# Side-chain requirements of a minibinder against a Henriciella YbjN domain-containing protein

Target, a YbjN domain-containing protein from Henriciella: MRICMKTRLIALAALALTAPVTSLPATAQFAAMPEAGEESAPQVVDATDPELIARILRNEGFKAELKTLASGAIEIESEYDGTSFWLYFQACTADFTGCEVISFSSGFDFETAQLPDIIGDWNHDRYSKAYLDEDGDPFVEFSVNMKGGVTRENFVDTLHWFTTEMSAFIEQIGWNRDLSGQAQPI

Starting minibinder, 93 residues: MSLIEKALRRAARSKGSRTKRPPPRSLDDLTEDDLEDVMVDLIDVVLTLDEEHQDEIDEAADNIEAILARMTGSDDALERALRRWLAREAAAR

Co-folded model of the target and the binder:
Amino acid sequence: MRICMKTRLIALAALALTAPVTSLPATAQFAAMPEAGEESAPQVVDATDPELIARILRNEGFKAELKTLASGAIEIESEYDGTSFWLYFQACTADFTGCEVISFSSGFDFETAQLPDIIGDWNHDRYSKAYLDEDGDPFVEFSVNMKGGVTRENFVDTLHWFTTEMSAFIEQIGWNRDLSGQAQPI
Amino acid sequence: MSLIEKALRRAARSKGSRTKRPPPRSLDDLTEDDLEDVMVDLIDVVLTLDEEHQDEIDEAADNIEAILARMTGSDDALERALRRWLAREAAAR
């Protein structure tokens, strides 16, 4: 006979209520030891090492929080000028190694009637792409072929190019001027 | 809309901002933190609804099992989610 989920949760709750309340000592913060070698900072980078990509973002002053999705795929959360954006590692082997593409992406909870025309103009005029999700919210995305590697300097420039595109997109959709969640009249 | 669909939409949002990540298409597109957040809401359904909502309770229980199958250390994960639910209930009083 199976124990149902409600019975399981009630039993676990009874055990949790007996857990002692302890103040864990503050962990001794080890100062980051100076890296003995900058030799771990390669001049050519690719999409196969998400930890290296996160480190490059941090060296450029960006937040880089690396997370593993339930599938095994990798996401890095970052931020520029108070706006979040994400990196995804794509075109990977089935075990999520050997990734060949990095996609930069950000979306905005902001629907206006002008968005289809704005998206059309954006895709005509810009290097990044834009689309609406199924709720009508706009996204800007920049996908980069990393196969064979690029110079570190090229990748850093690509990162800054995306932040420029994201900032321009925010202005073009009217995100910062939304007073009621509605598009402003022209 | 099911609790899982609501949770997928909620997981797309950045906390405290109006930015969105690309919408998750399934539980496989969630982080373990997102899965734990969903599980707290599912535990609420299982523990607070009465027997006239048994279909909703059964669905939530099935979804908890599906989430646990995707997590490392599933026994610890269930306990963590329950502790978060208990803390949330205590704060609501």

The site has two parts. A long binder loop crosses the target's strands, meeting aromatic residues (W86, Y88, F108, F139), an acidic patch (D109, D133, D135, D137) and the A70–S71 turn. The binder's helices meet a largely hydrophobic target helix bearing M5, L9, L12 and A13.

None of these binders has been made or assayed; all structures and binding effects are computed. Each candidate is compared with the baseline, the best design so far. Below, residues belong to the binder unless assigned to the target.

## 1. L30->R

L30->R is predicted to diminish binding greatly. L30 forms a backbone hydrogen bond with target A70, whereas the mutant cannot be placed reliably on the target. Arginine could make the same bond, so that contact alone does not explain the loss.

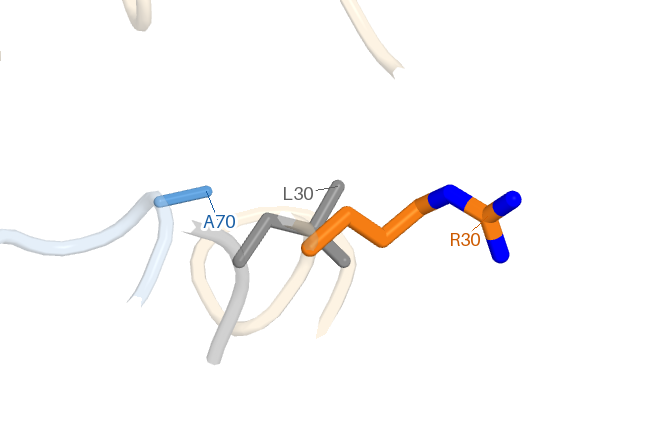
L30->R near target A70, with the old side chain gray, the new one orange and the target blue. The close-ups each come from a single predicted structure, whose polar contacts are dashed; only those that persist from model to model count as bonds in the text.

## 2. T19->I

With T19->I, the binder is predicted to bind more tightly. Threonine rests against target W86 and F108; isoleucine keeps both and adds target T83, S84 and W175. A larger, nonpolar side chain probably fills this aromatic patch better, although S14 leaves target W86. The mutation enters the baseline.

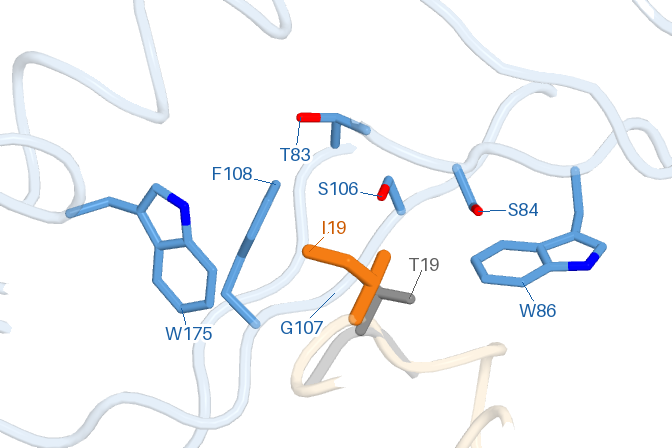
T19->I among target T83, S84, W86, F108 and W175.

## 3. D29->P + E65->L

The modelled interaction gets much weaker with D29->P + E65->L. In the baseline, D29 grazes target L69, while E65 contacts target M5 and pairs with target R8. The mutant has no dependable binding mode. Either the removed charge or proline's constraint on the loop could be responsible.

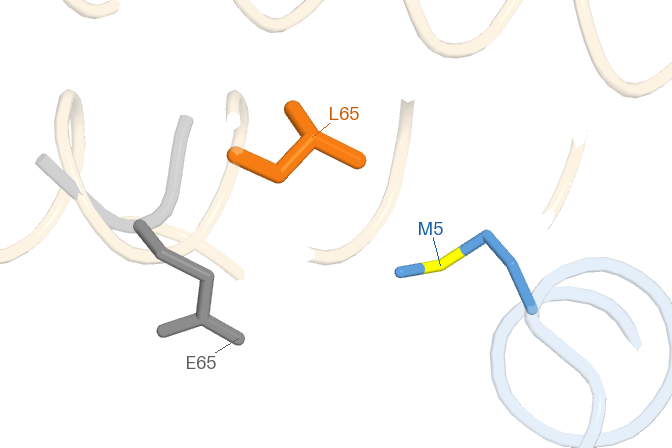
E65->L beside target M5.

## 4. D75->K

D75->K leaves predicted binding essentially unchanged and is not kept. Aspartate forms a salt bridge with target R8, while lysine finds no lasting partner. That bridge appears dispensable.

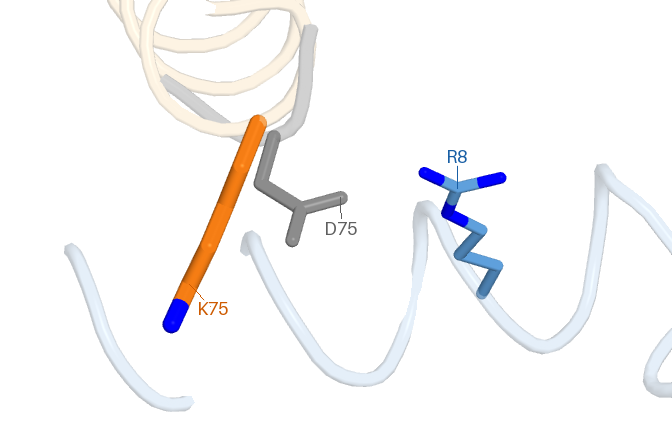
D75->K beside target R8.

## 5. E32->V + L82->F

E32->V + L82->F is predicted to boost binding. Position 32 only brushes target T68, before and after. L82 contacts target L12 and A13, and phenylalanine extends to target L9. Elsewhere, L42 and I43 gain target M5 as I64 loses it, and E51 pairs with target K6. Fuller coverage of the hydrophobic helix is a plausible cause, though neither mutation is tested alone. Both are carried forward.

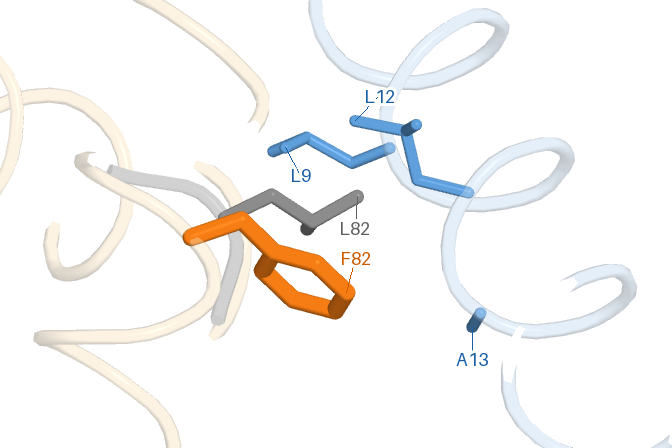
L82->F with target L9, L12 and A13.

## 6. D55->L + E79->R

The candidate carrying D55->L + E79->R is predicted to bind far more weakly. D55 skims target R2 and E79 lies against target L12, but neither replacement holds a contact. The binder shifts, and L42 and I43 lose target M5. Both mutations make the binder more positive, which may suit the target's basic N-terminal region poorly.

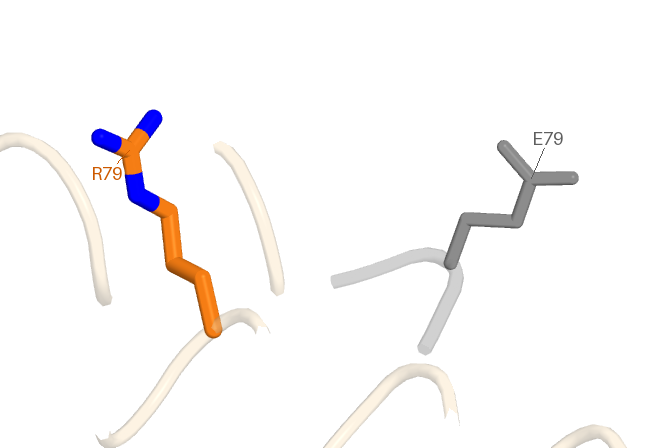
Close-up of E79->R.

## 7. T31->L + I67->D

T31->L + I67->D sharply diminishes predicted binding. T31 sits against target K67 and I67 lightly touches target A70; after mutation, no reliable complex emerges. Aspartate at a hydrophobic helix position might disturb the binder's fold, but its effect cannot be separated from that of L31.

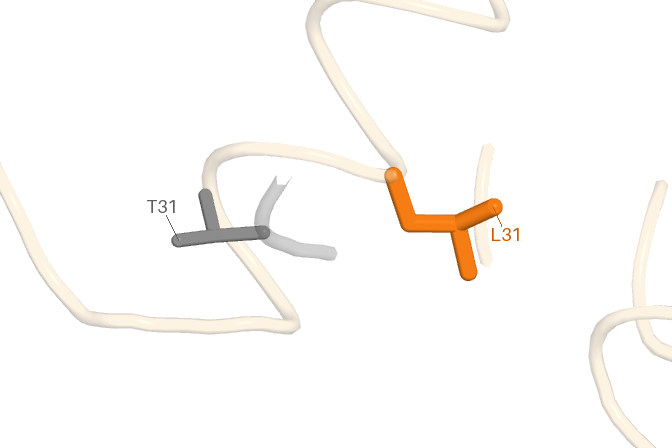
Close-up of T31->L.

## 8. V45->E

With V45->E, the modelled interaction gets much weaker. Neither side chain steadily touches the target, yet L42 and I43 give up target M5 to I64 and E65, and R9 loses its bridge to target D135. The effect seems indirect, perhaps because the new charge alters how the binder's helices pack.

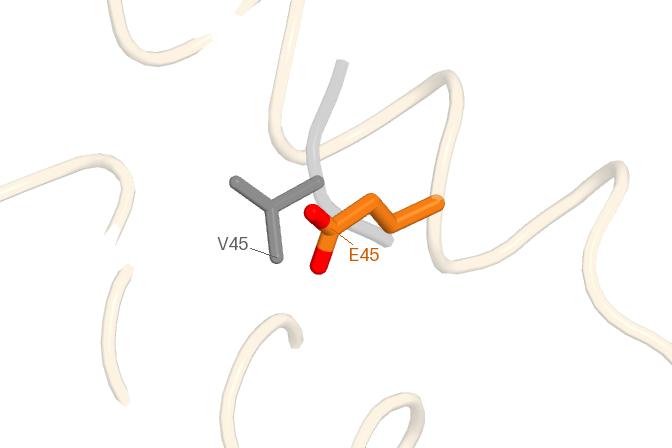
Close-up of V45->E.

## 9. R13->K

R13->K makes little difference to predicted binding. Lysine loses arginine's packing against target D109 but preserves the salt bridge, suggesting that a positive charge is sufficient here. The baseline retains arginine.

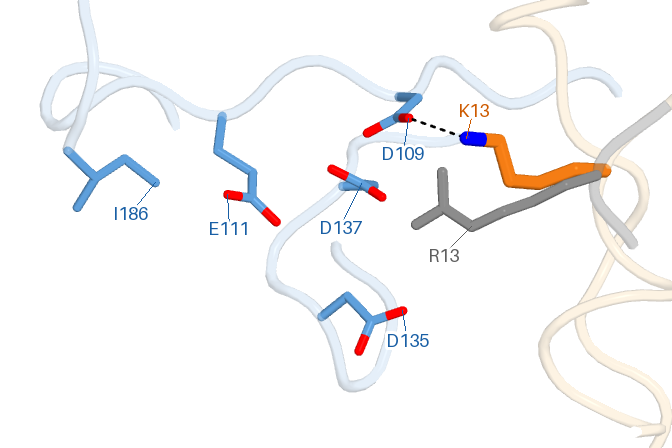
R13->K near target D109, E111, D135 and D137.

## 10. R9->I + A61->Y

Predicted binding stays about level with R9->I + A61->Y. Isoleucine drops the salt bridges to target E134 and D135, but R10 takes them over. Tyrosine keeps alanine's contact with target M5 and adds target R8, while I43 and L47 each lose a contact with that helix. Gains and losses may cancel, and neither mutation is adopted.

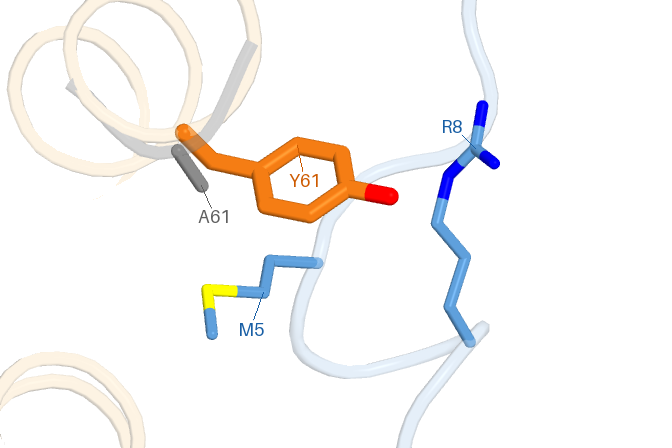
A61->Y with target M5 and R8.

## 11. R18->M + K20->F

R18->M + K20->F is predicted to diminish binding severely. The backbone hydrogen bonds to target D109 and G107 survive. However, methionine loses target W175, and phenylalanine cannot replace the salt bridges from K20 to target D133, D135 and D137. Removing positive charges beside this acidic patch is the likely cost, though each mutation's share is unknown.

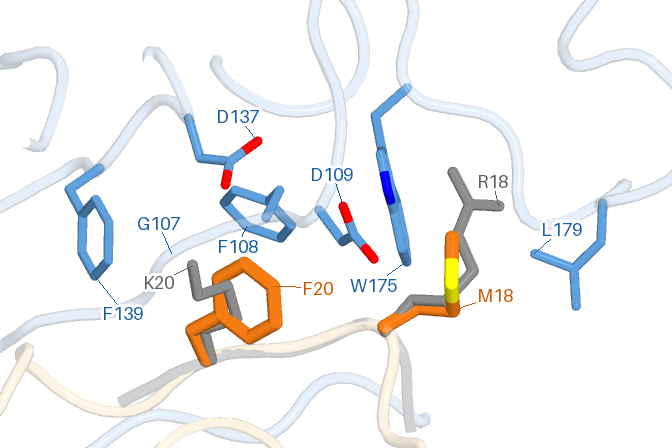
R18->M + K20->F with target G107, F108, D109, D137, F139 and W175.

## 12. P23->R + D28->E

The modelled interaction gets stronger with P23->R + D28->E. Arginine trades proline's packing against target D133 and F139 for a salt bridge to target D135, and P22 picks up target F139. Glutamate retains the backbone bonds to target A70 and S71, adding packing and hydrogen bonding at that turn. Charge complementarity and longer reach may both help. The pair joins the baseline.

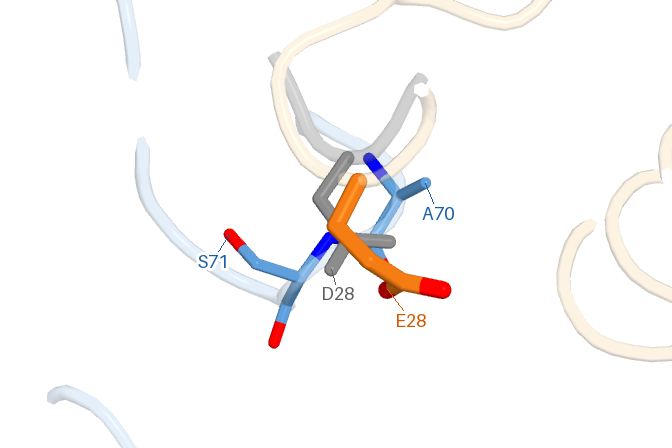
D28->E beside target A70 and S71.

## 13. R9->T + L42->Y

With R9->T + L42->Y, the binder is predicted to bind much more weakly. Threonine loses the bridge to target D135, and tyrosine loses leucine's contact with target M5. Since candidate 10 tolerates replacing R9, the cause may be the bulky tyrosine, or the absence here of compensation by R10.

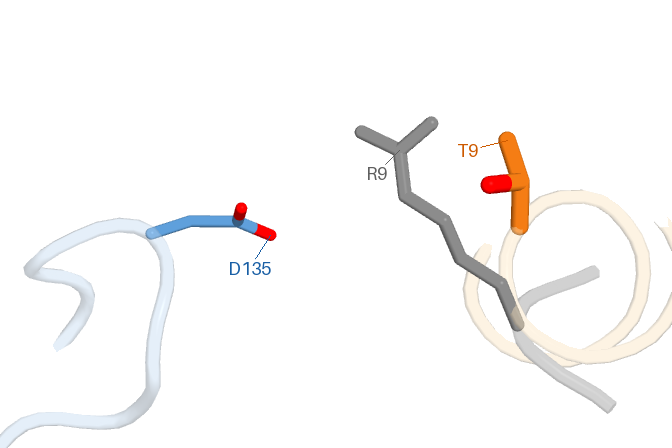
R9->T near target D135.

## 14. L30->D + E79->L

L30->D + E79->L is predicted to diminish binding greatly. The baseline's backbone bond from L30 to target A70 and contact from E79 to target L12 give way to an uncertain placement. As in candidate 1, charge at position 30 may unsettle the loop, although L79 could also contribute.

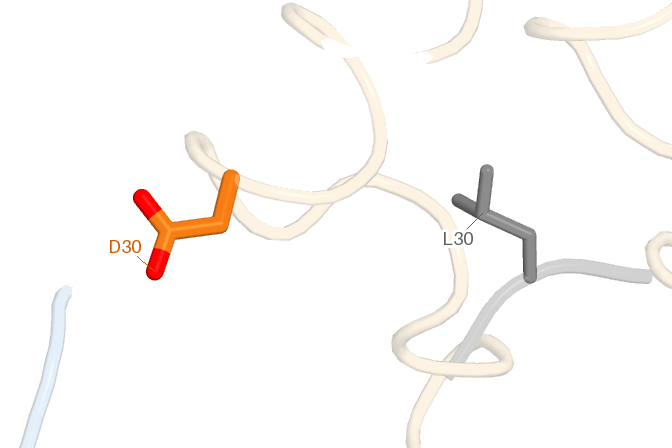
Close-up of L30->D.

## 15. R9->A + I19->P

A far weaker modelled interaction follows R9->A + I19->P. Alanine cannot pair with target D135. Proline keeps most of isoleucine's contacts but loses target F108, and neighbouring R18 loses a hydrogen bond to the backbone of target D109. Proline may distort this segment, compounding the lost charge.

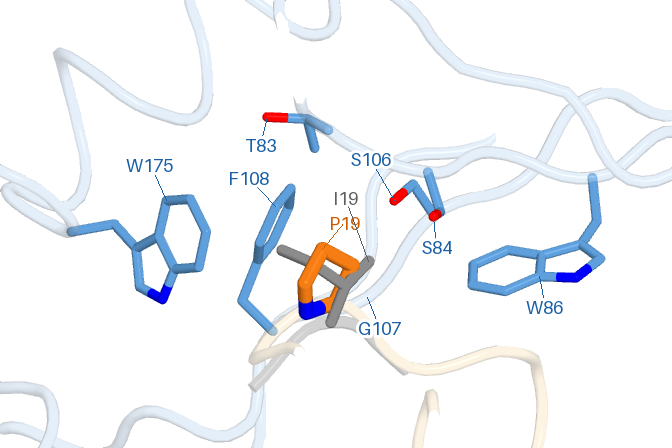
I19->P among target T83, S84, W86, F108 and W175.

## 16. E79->S

The E79->S candidate is predicted to bind much more weakly. Serine scarcely reaches target L12, against which glutamate packs, and E28 loses some contacts at the target's A70–S71 turn. Arginine and leucine at position 79 also fare poorly, albeit alongside other mutations, so both glutamate's length and its charge may matter.

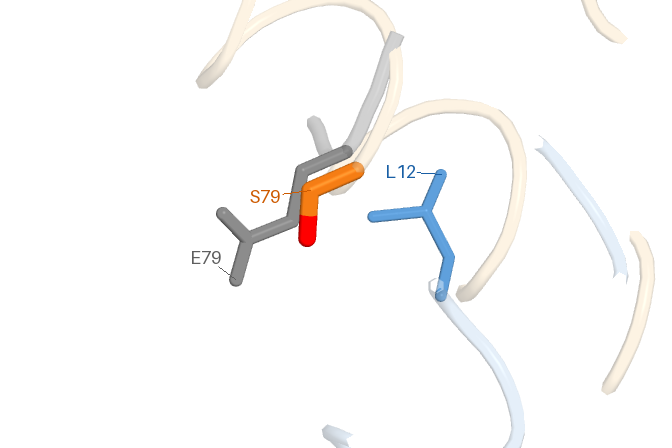
E79->S beside target L12.

## What the predictions favor

The best design is candidate 12, carrying T19->I + P23->R + D28->E + E32->V + L82->F. It is confidently modelled and predicted to bind far more tightly than the starting design.

Final sequence: MSLIEKALRRAARSKGSRIKRPRPRSLEDLTVDDLEDVMVDLIDVVLTLDEEHQDEIDEAADNIEAILARMTGSDDALERAFRRWLAREAAAR

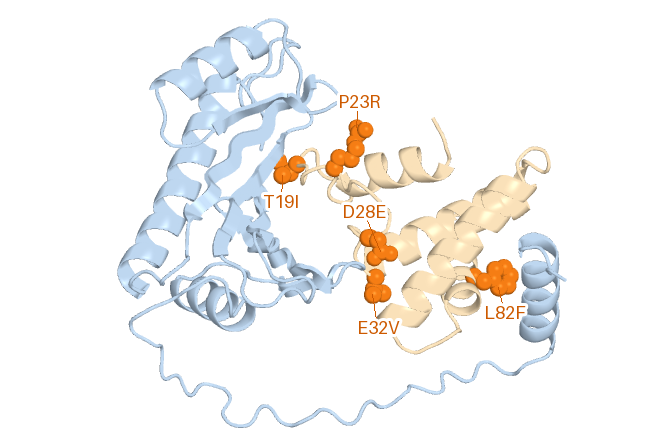
The final complex, with the target pale blue, the binder pale orange and mutated side chains as orange spheres.

Along the target's strands, the predictions favor a branched hydrophobic residue at binder position 19, flanked by backbone hydrogen bonds from R18 and K20. Positive side chains at 9, 13, 20 and 23 complement the acidic patch, with lysine or arginine serving at 13. At the target's A70–S71 turn, the preferred design has glutamate at 28 and leucine at 30.

Against the target helix, the predictions favor a hydrophobic face of L42, I43, V46, L47, L78 and F82, with glutamate retained at 79. Support for R23, E28 and F82 comes only from paired mutations.

Single mutations argue against arginine at 30, glutamate at 45 and serine at 79. Paired mutations also caution against aspartate at 30 or 67, proline at 19 or 29, and hydrophobic replacements for R18 and K20.